The target is a DUF2849 domain-containing protein from Pseudomonadota.

Target sequence: MAQQNHGPQMLTANRLRDGDVLYRKGSGWVLALAEGDVYADQASADAALAAAQAETVRNEFVAPYLFEVRVANGVITPVKEREIIRAAGPTVRADLGKQAGMVNV

Starting binder: GEDEEEELEEIIREEAQQLFSNMFKSFMKIFAEFMKENGGRLSREEVREFFREFMRVIEKEAKRFKAMYERARRRVERRRRS

Modelled complex:
Amino acid sequence: MAQQNHGPQMLTANRLRDGDVLYRKGSGWVLALAEGDVYADQASADAALAAAQAETVRNEFVAPYLFEVRVANGVITPVKEREIIRAAGPTVRADLGKQAGMVNV
Amino acid sequence: GEDEEEELEEIIREEAQQLFSNMFKSFMKIFAEFMKENGGRLSREEVREFFREFMRVIEKEAKRFKAMYERARRRVERRRRS
């Protein structure tokens, strides 16, 4: 078996309608990395991924996958630069937070 | 040097291939399920709409990869000046 993820993980996907980056929270999605669920162990991360993969046949989102994050002082930071860029979006604004936590499907 | 730029390009290519392959596989599962719901038949317009949606997702991720490459290239260029 390949090297396993040993740190905290999150689950991301792309909204099919417009391609926006999504982060898993409960059985739904949020747009802000900071609002997403962090899975502390591999079992919970794998279960979340399997549940999301079963949902992709509903035409709401595509390509769910897990990625590693680091959590320090309540701040979530992706390990890979690709995921940092995905979380920031093309034009990060001071008002980005007003759109956090609400996802219209 | 030149080897650093080649390594950067290979890393970007590998990450892009992995991400877009996963996206394609996921999209095809959605497409297959939609075909099953329609008795195995889709109109030309329905097929175009599914692929149009997928292309929008691809385009957005491609822009993110372009941004990642540009940031990494600027870091390599700064090391050359020092």

All structures and effects reported here were computed by structure prediction rather than measured.

## Trial 1: S26M

When S26M was modeled, the complex was greatly destabilized. Binder S26, in helix 1, had lain against target loop residue A63 and hydrogen-bonded to its backbone. The variant could not be placed reliably, perhaps because methionine is too bulky and nonpolar for this spot. The starting design remained the current lead.

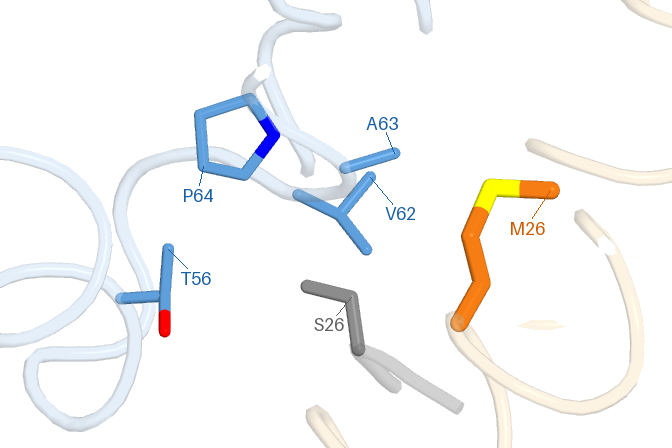
S26M near target T56, V62, A63 and P64, with the variant overlaid on the earlier pose (old side chain gray, new one orange, target residues blue). Throughout, dashed lines are the polar contacts of just the one model drawn; the text follows the consensus of the predictions, so the two can differ.

## Trial 2: F27L, E53Q, K60M, R71P

Once F27L, E53Q, K60M and R71P were introduced, the predicted interaction weakened. Binder L27 gained packing against target V62, and Q53 stayed peripheral. In helix 2, M60 gave up lysine's salt bridge to target D20 and backbone hydrogen bond to D18, although binder R64 took over the D20 pairing. P71 lost target E81 and I85, and proline also disrupts helices. No single swap could be blamed, and none was kept.

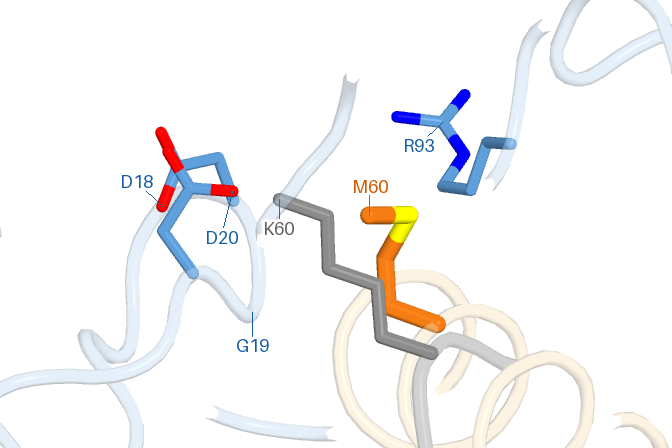
K60M near target D18, G19, D20 and R93, with the old binder overlaid on the new pose.

## Trial 3: E15I, I30S

Together, E15I and I30S were a large setback for predicted binding. In helix 1, binder E15 had made a backbone hydrogen bond with target R82, while I30 had rested on target T56, N59 and V62. No dependable arrangement emerged. Losing the hydrophobic bulk of I30 was a plausible cause, but the swaps were not separated. Both were dropped.

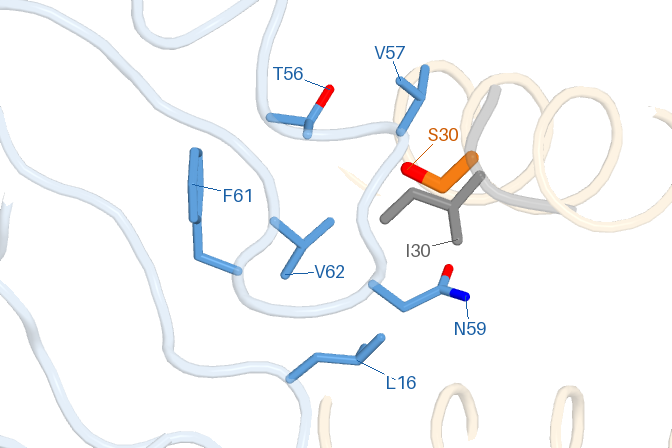
I30S near target L16, T56, V57, N59, F61 and V62, with the variant overlaid on the earlier pose.

## Trial 4: S26D

For S26D, the predicted call was better. Aspartate retained the hydrogen bond to the target A63 backbone and leaned against V62. Binder M23 additionally reached target N14 and V62, while I30 shifted from V62 to L16. A short carboxylate is a good acceptor for a backbone amide and may have seated helix 1 more snugly. This variant became the current lead.

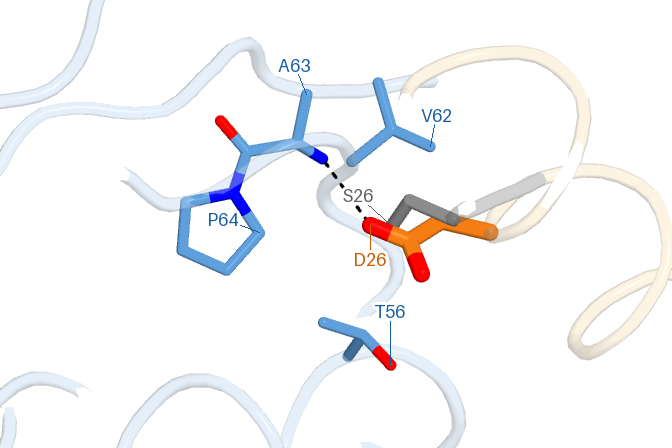
S26D beside target T56, V62, A63 and P64.

## Trial 5: L19A, K29E, E33H, R71L

When L19A, K29E, E33H and R71L were modeled, the complex was destabilized. Binder A19 no longer reached target Y65, E29 lost a marginal contact with V57, and H33 met V57 as glutamate had. L71 still touched target I85 but could not form a salt bridge with E81. The losses at 19 and 71 were the likeliest contributors, and the set was discarded.

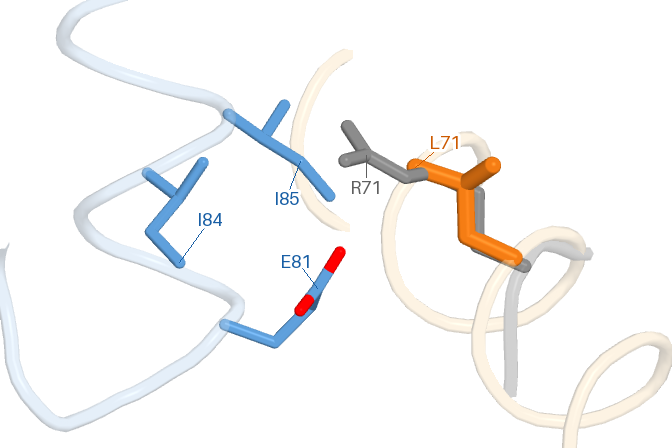
R71L beside target E81, I84 and I85.

## Trial 6: M23H, M68N

With M23H and M68N introduced, the predicted interaction weakened sharply. Binder M23 had covered target N14, V62 and A63, and M68 had lain along the target helix at E81, R82 and I85. No trustworthy complex was obtained, possibly because both patches received more polar side chains. The current lead stood.

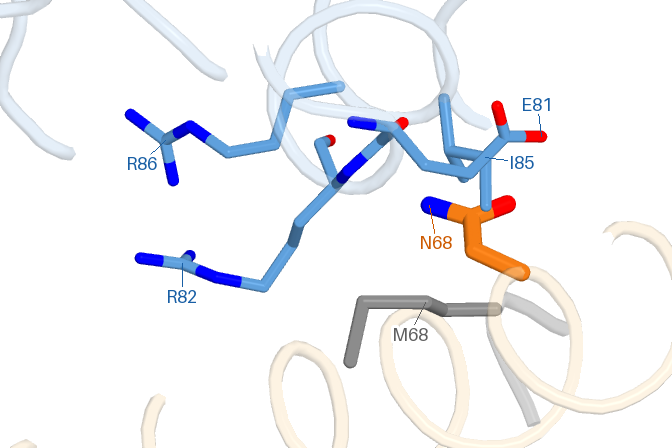
M68N near target E81, R82, I85 and R86, with the variant overlaid on the earlier pose.

## Trial 7: R71E

Introduced alone, R71E was a major setback for predicted binding and was not kept. Binder R71 had paired with target E81 and rested on I85. Glutamate lost both contacts and put a negative charge beside E81. Repulsion in place of attraction probably explained the effect, consistent with the earlier trials that removed this arginine.

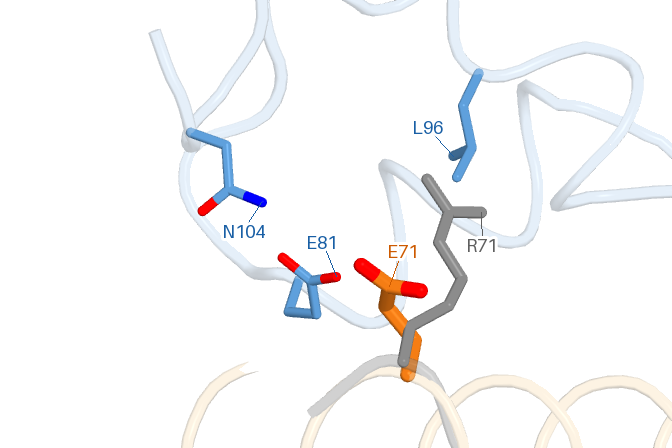
R71E near target E81, L96 and N104, with the old binder overlaid on the new pose.

## Trial 8: M23Y, F50Y

M23Y with F50Y drew a predicted call of far worse. Binder Y23 formed hydrogen bonds to target N14 and R86 but left V62, and Y50, in helix 2, made no consistent contact. Binder L19 lost target Y65, and F54 lost L16. The ring at 23 may have displaced neighboring packing, though its effect was not isolated. Neither swap was retained.

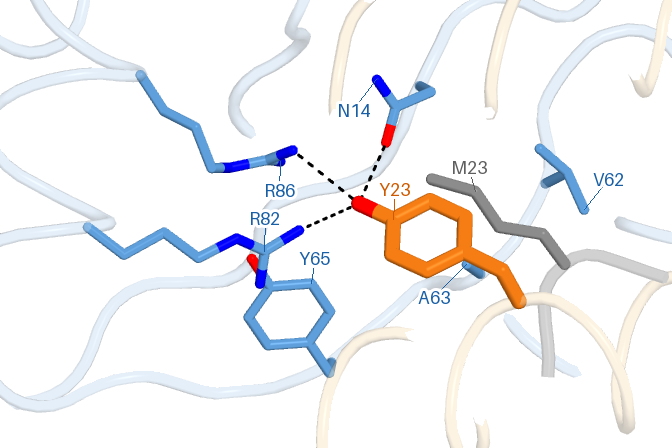
M23Y among target N14, V62, A63, Y65, R82 and R86.

## Trial 9: F65E

When F65E was modeled, the complex was destabilized. Binder F65, in helix 2, had lain against target R82, and glutamate formed a salt bridge there instead. Binder E61 no longer packed against target N14, nor F54 against L16. The ion pair apparently did not repay the loss of the phenyl ring, so F65 stayed.

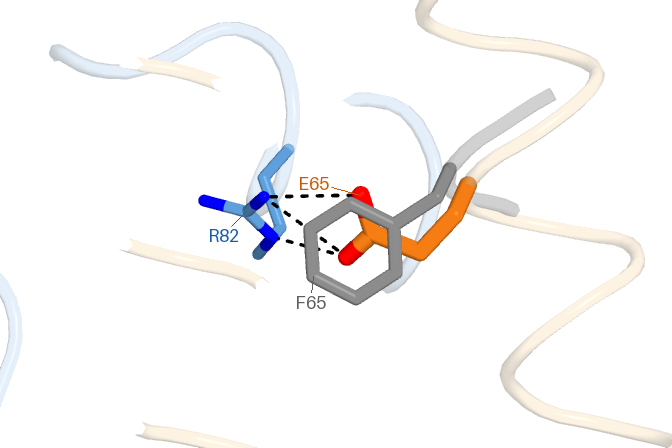
F65E beside target R82.

## Trial 10: F65W

Once F65W was introduced, the predicted interaction weakened greatly. Tryptophan could in principle stack on target R82 as phenylalanine can, yet no reliable binding geometry was found. The larger ring may not have fitted, suggesting that size mattered as well as aromatic character. The current lead was unchanged.

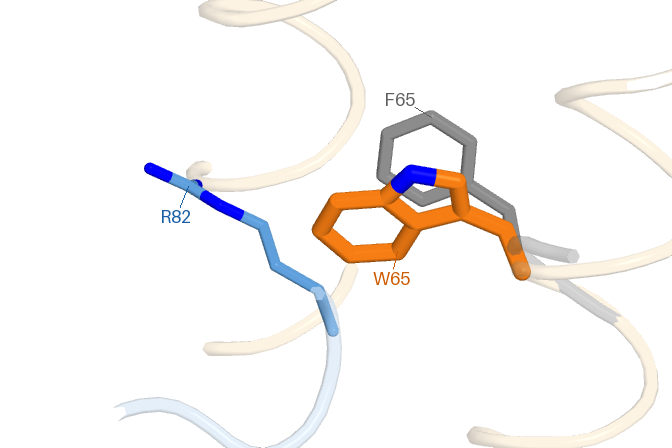
F65W beside target R82.

## Trial 11: E15Y, E53V

The pair E15Y and E53V was a severe setback for predicted binding. In the current lead, binder E15 formed a salt bridge with target R82, which tyrosine reduced to simple packing. V53 made closer contact with target L16, but binder L19, M23 and I30 lost Y65, V62 and L16, respectively. Helix 1 may have loosened without its ion pair. Both swaps were dropped.

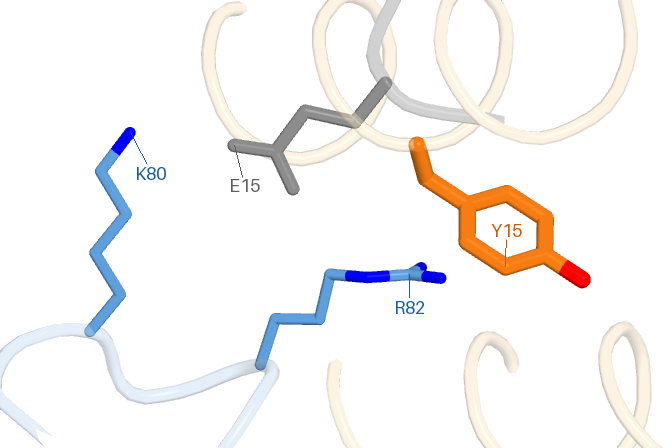
E15Y beside target K80 and R82.

## Trial 12: M23V

The predicted call for M23V was far worse. Valine kept target V62 but lost N14 and A63, while binder L19 left Y65 and F27 left L16. Its branched shape, which helices accommodate poorly, may have contributed, as may space left unfilled by its neighbors. The current lead kept M23.

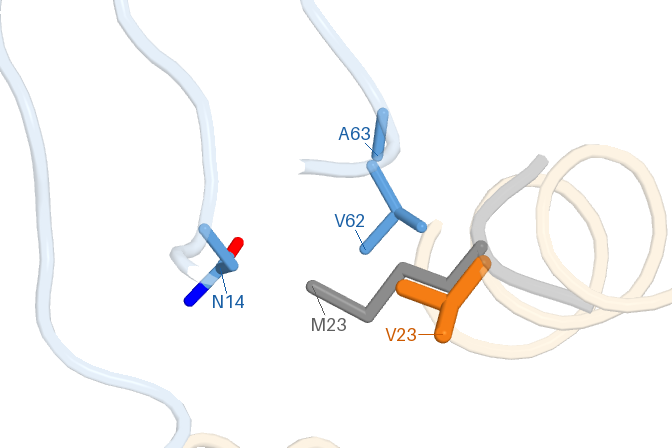
M23V beside target N14, V62 and A63.

## Trial 13: I30A

When I30A was modeled, the complex was strongly destabilized. Binder I30 had spanned target L16, T56, V57 and E60, whereas alanine touched only N59. Binder M23 and F54 also lost their contacts with V62 and L16. This suggested that isoleucine anchored a hydrophobic cluster, and the swap was discarded.

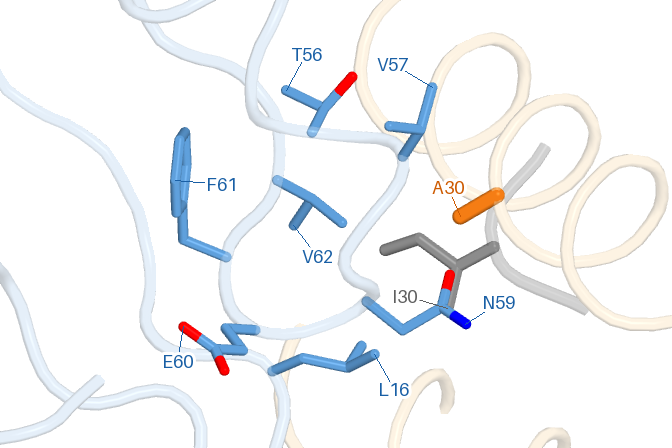
I30A among target L16, T56, V57, N59, E60, F61 and V62.

## Trial 14: I30M, R64E

After I30M and R64E were introduced, the predicted interaction weakened drastically. Binder R64 had rested on target I85 and R86 despite sharing the charge of R86, so glutamate might have been expected to help. However, no credible placement resulted. Either lost arginine packing or a poor methionine fit in the I30 site could have been responsible. Neither swap was kept.

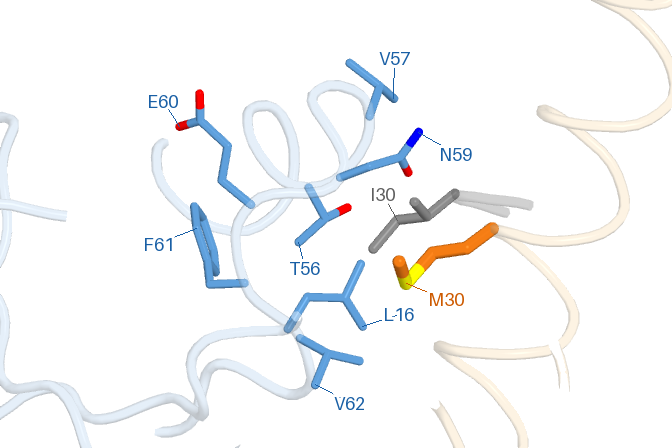
I30M among target L16, T56, V57, N59, E60, F61 and V62.

## Trial 15: E53S, M68L

In combination, E53S and M68L were an improvement for predicted binding. Binder S53 only grazed target L16 and R17, as glutamate had, and L68 met the same E81, R82 and I85 as methionine. Binder R71 added packing against E81, while K60 lost some against D18. These small shifts did not clearly explain the gain. Both swaps entered the current lead.

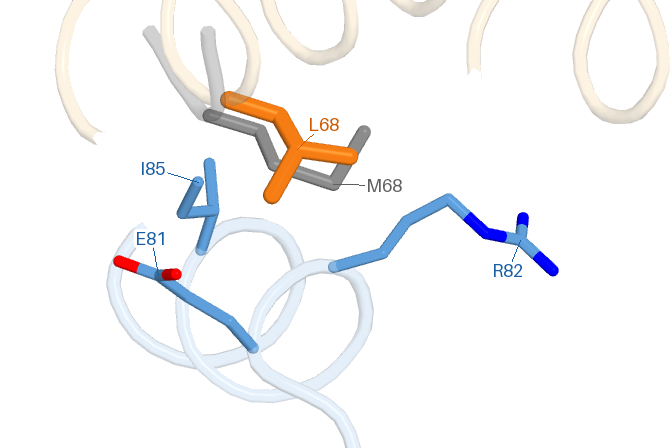
M68L beside target E81, R82 and I85.

## Trial 16: L19F, M23A, F50Y, A67E

For L19F, M23A, F50Y and A67E, the predicted call was better. Binder F19 held target Y65 and extended to A63, which A23 had vacated while keeping V62. The larger residue may thus have compensated for the smaller one a helical turn away. Y50 retained target L16 and, unlike in trial 8, touched and hydrogen-bonded to E60. E67 met target I85 as alanine had. Credit could not be assigned individually, and all four were carried forward.

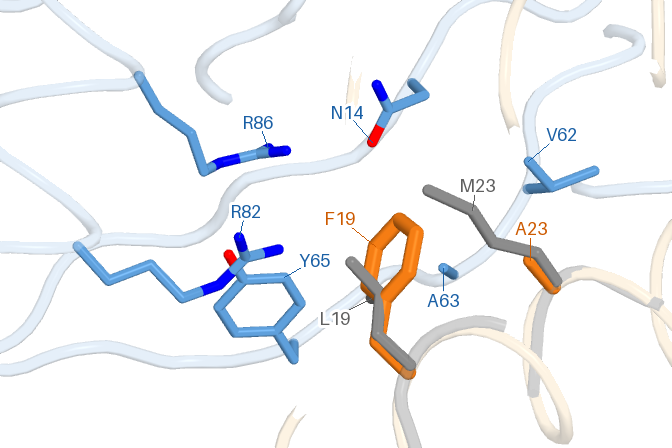
L19F and M23A among target N14, V62, A63, Y65, R82 and R86.

## Final design

The best design combined L19F, M23A, S26D, F50Y, E53S, A67E and M68L. Its interface was modeled with confidence, and its predicted binding was far better than that of the starting design.

Final binder: GEDEEEELEEIIREEAQQFFSNAFKDFMKIFAEFMKENGGRLSREEVREYFRSFMRVIEKEAKRFKELYERARRRVERRRRS

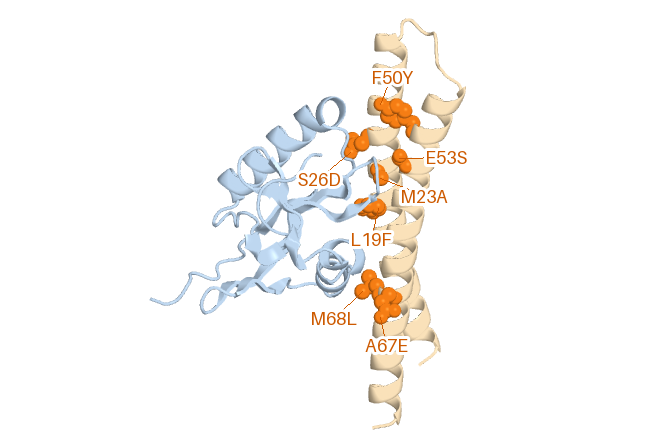
The whole final complex, with the target pale blue, the binder pale orange and side chains that differ from the start shown as orange spheres.

## What the predictions favored

On binder helix 1, the predictions favored a short hydrogen-bond acceptor at 26, preferably aspartate, for the target A63 backbone, and isoleucine at 30 against target L16, T56 and V57. Binder F27, Y50, F54 and V57 completed the packing around L16. Positions 19 and 23 appeared best chosen together to cover target V62, A63 and Y65, with the F19 and A23 pair present in the best design.

On helix 2, the favored design placed phenylalanine at 65 against target R82 and leucine at 68 against E81, R82 and I85. Complementary charges accompanied this packing: binder K60 paired with target D20, E61 with R82 and R86, and R71 and R75 with E81. Of these, only R71 was tested alone.

The clearest swaps to avoid, each unfavorable by itself in the predictions, were methionine at 26, valine at 23, alanine at 30, glutamate or tryptophan at 65, and glutamate at 71. A new salt bridge or hydrogen bond did not ensure better predicted binding when the surrounding packing was lost.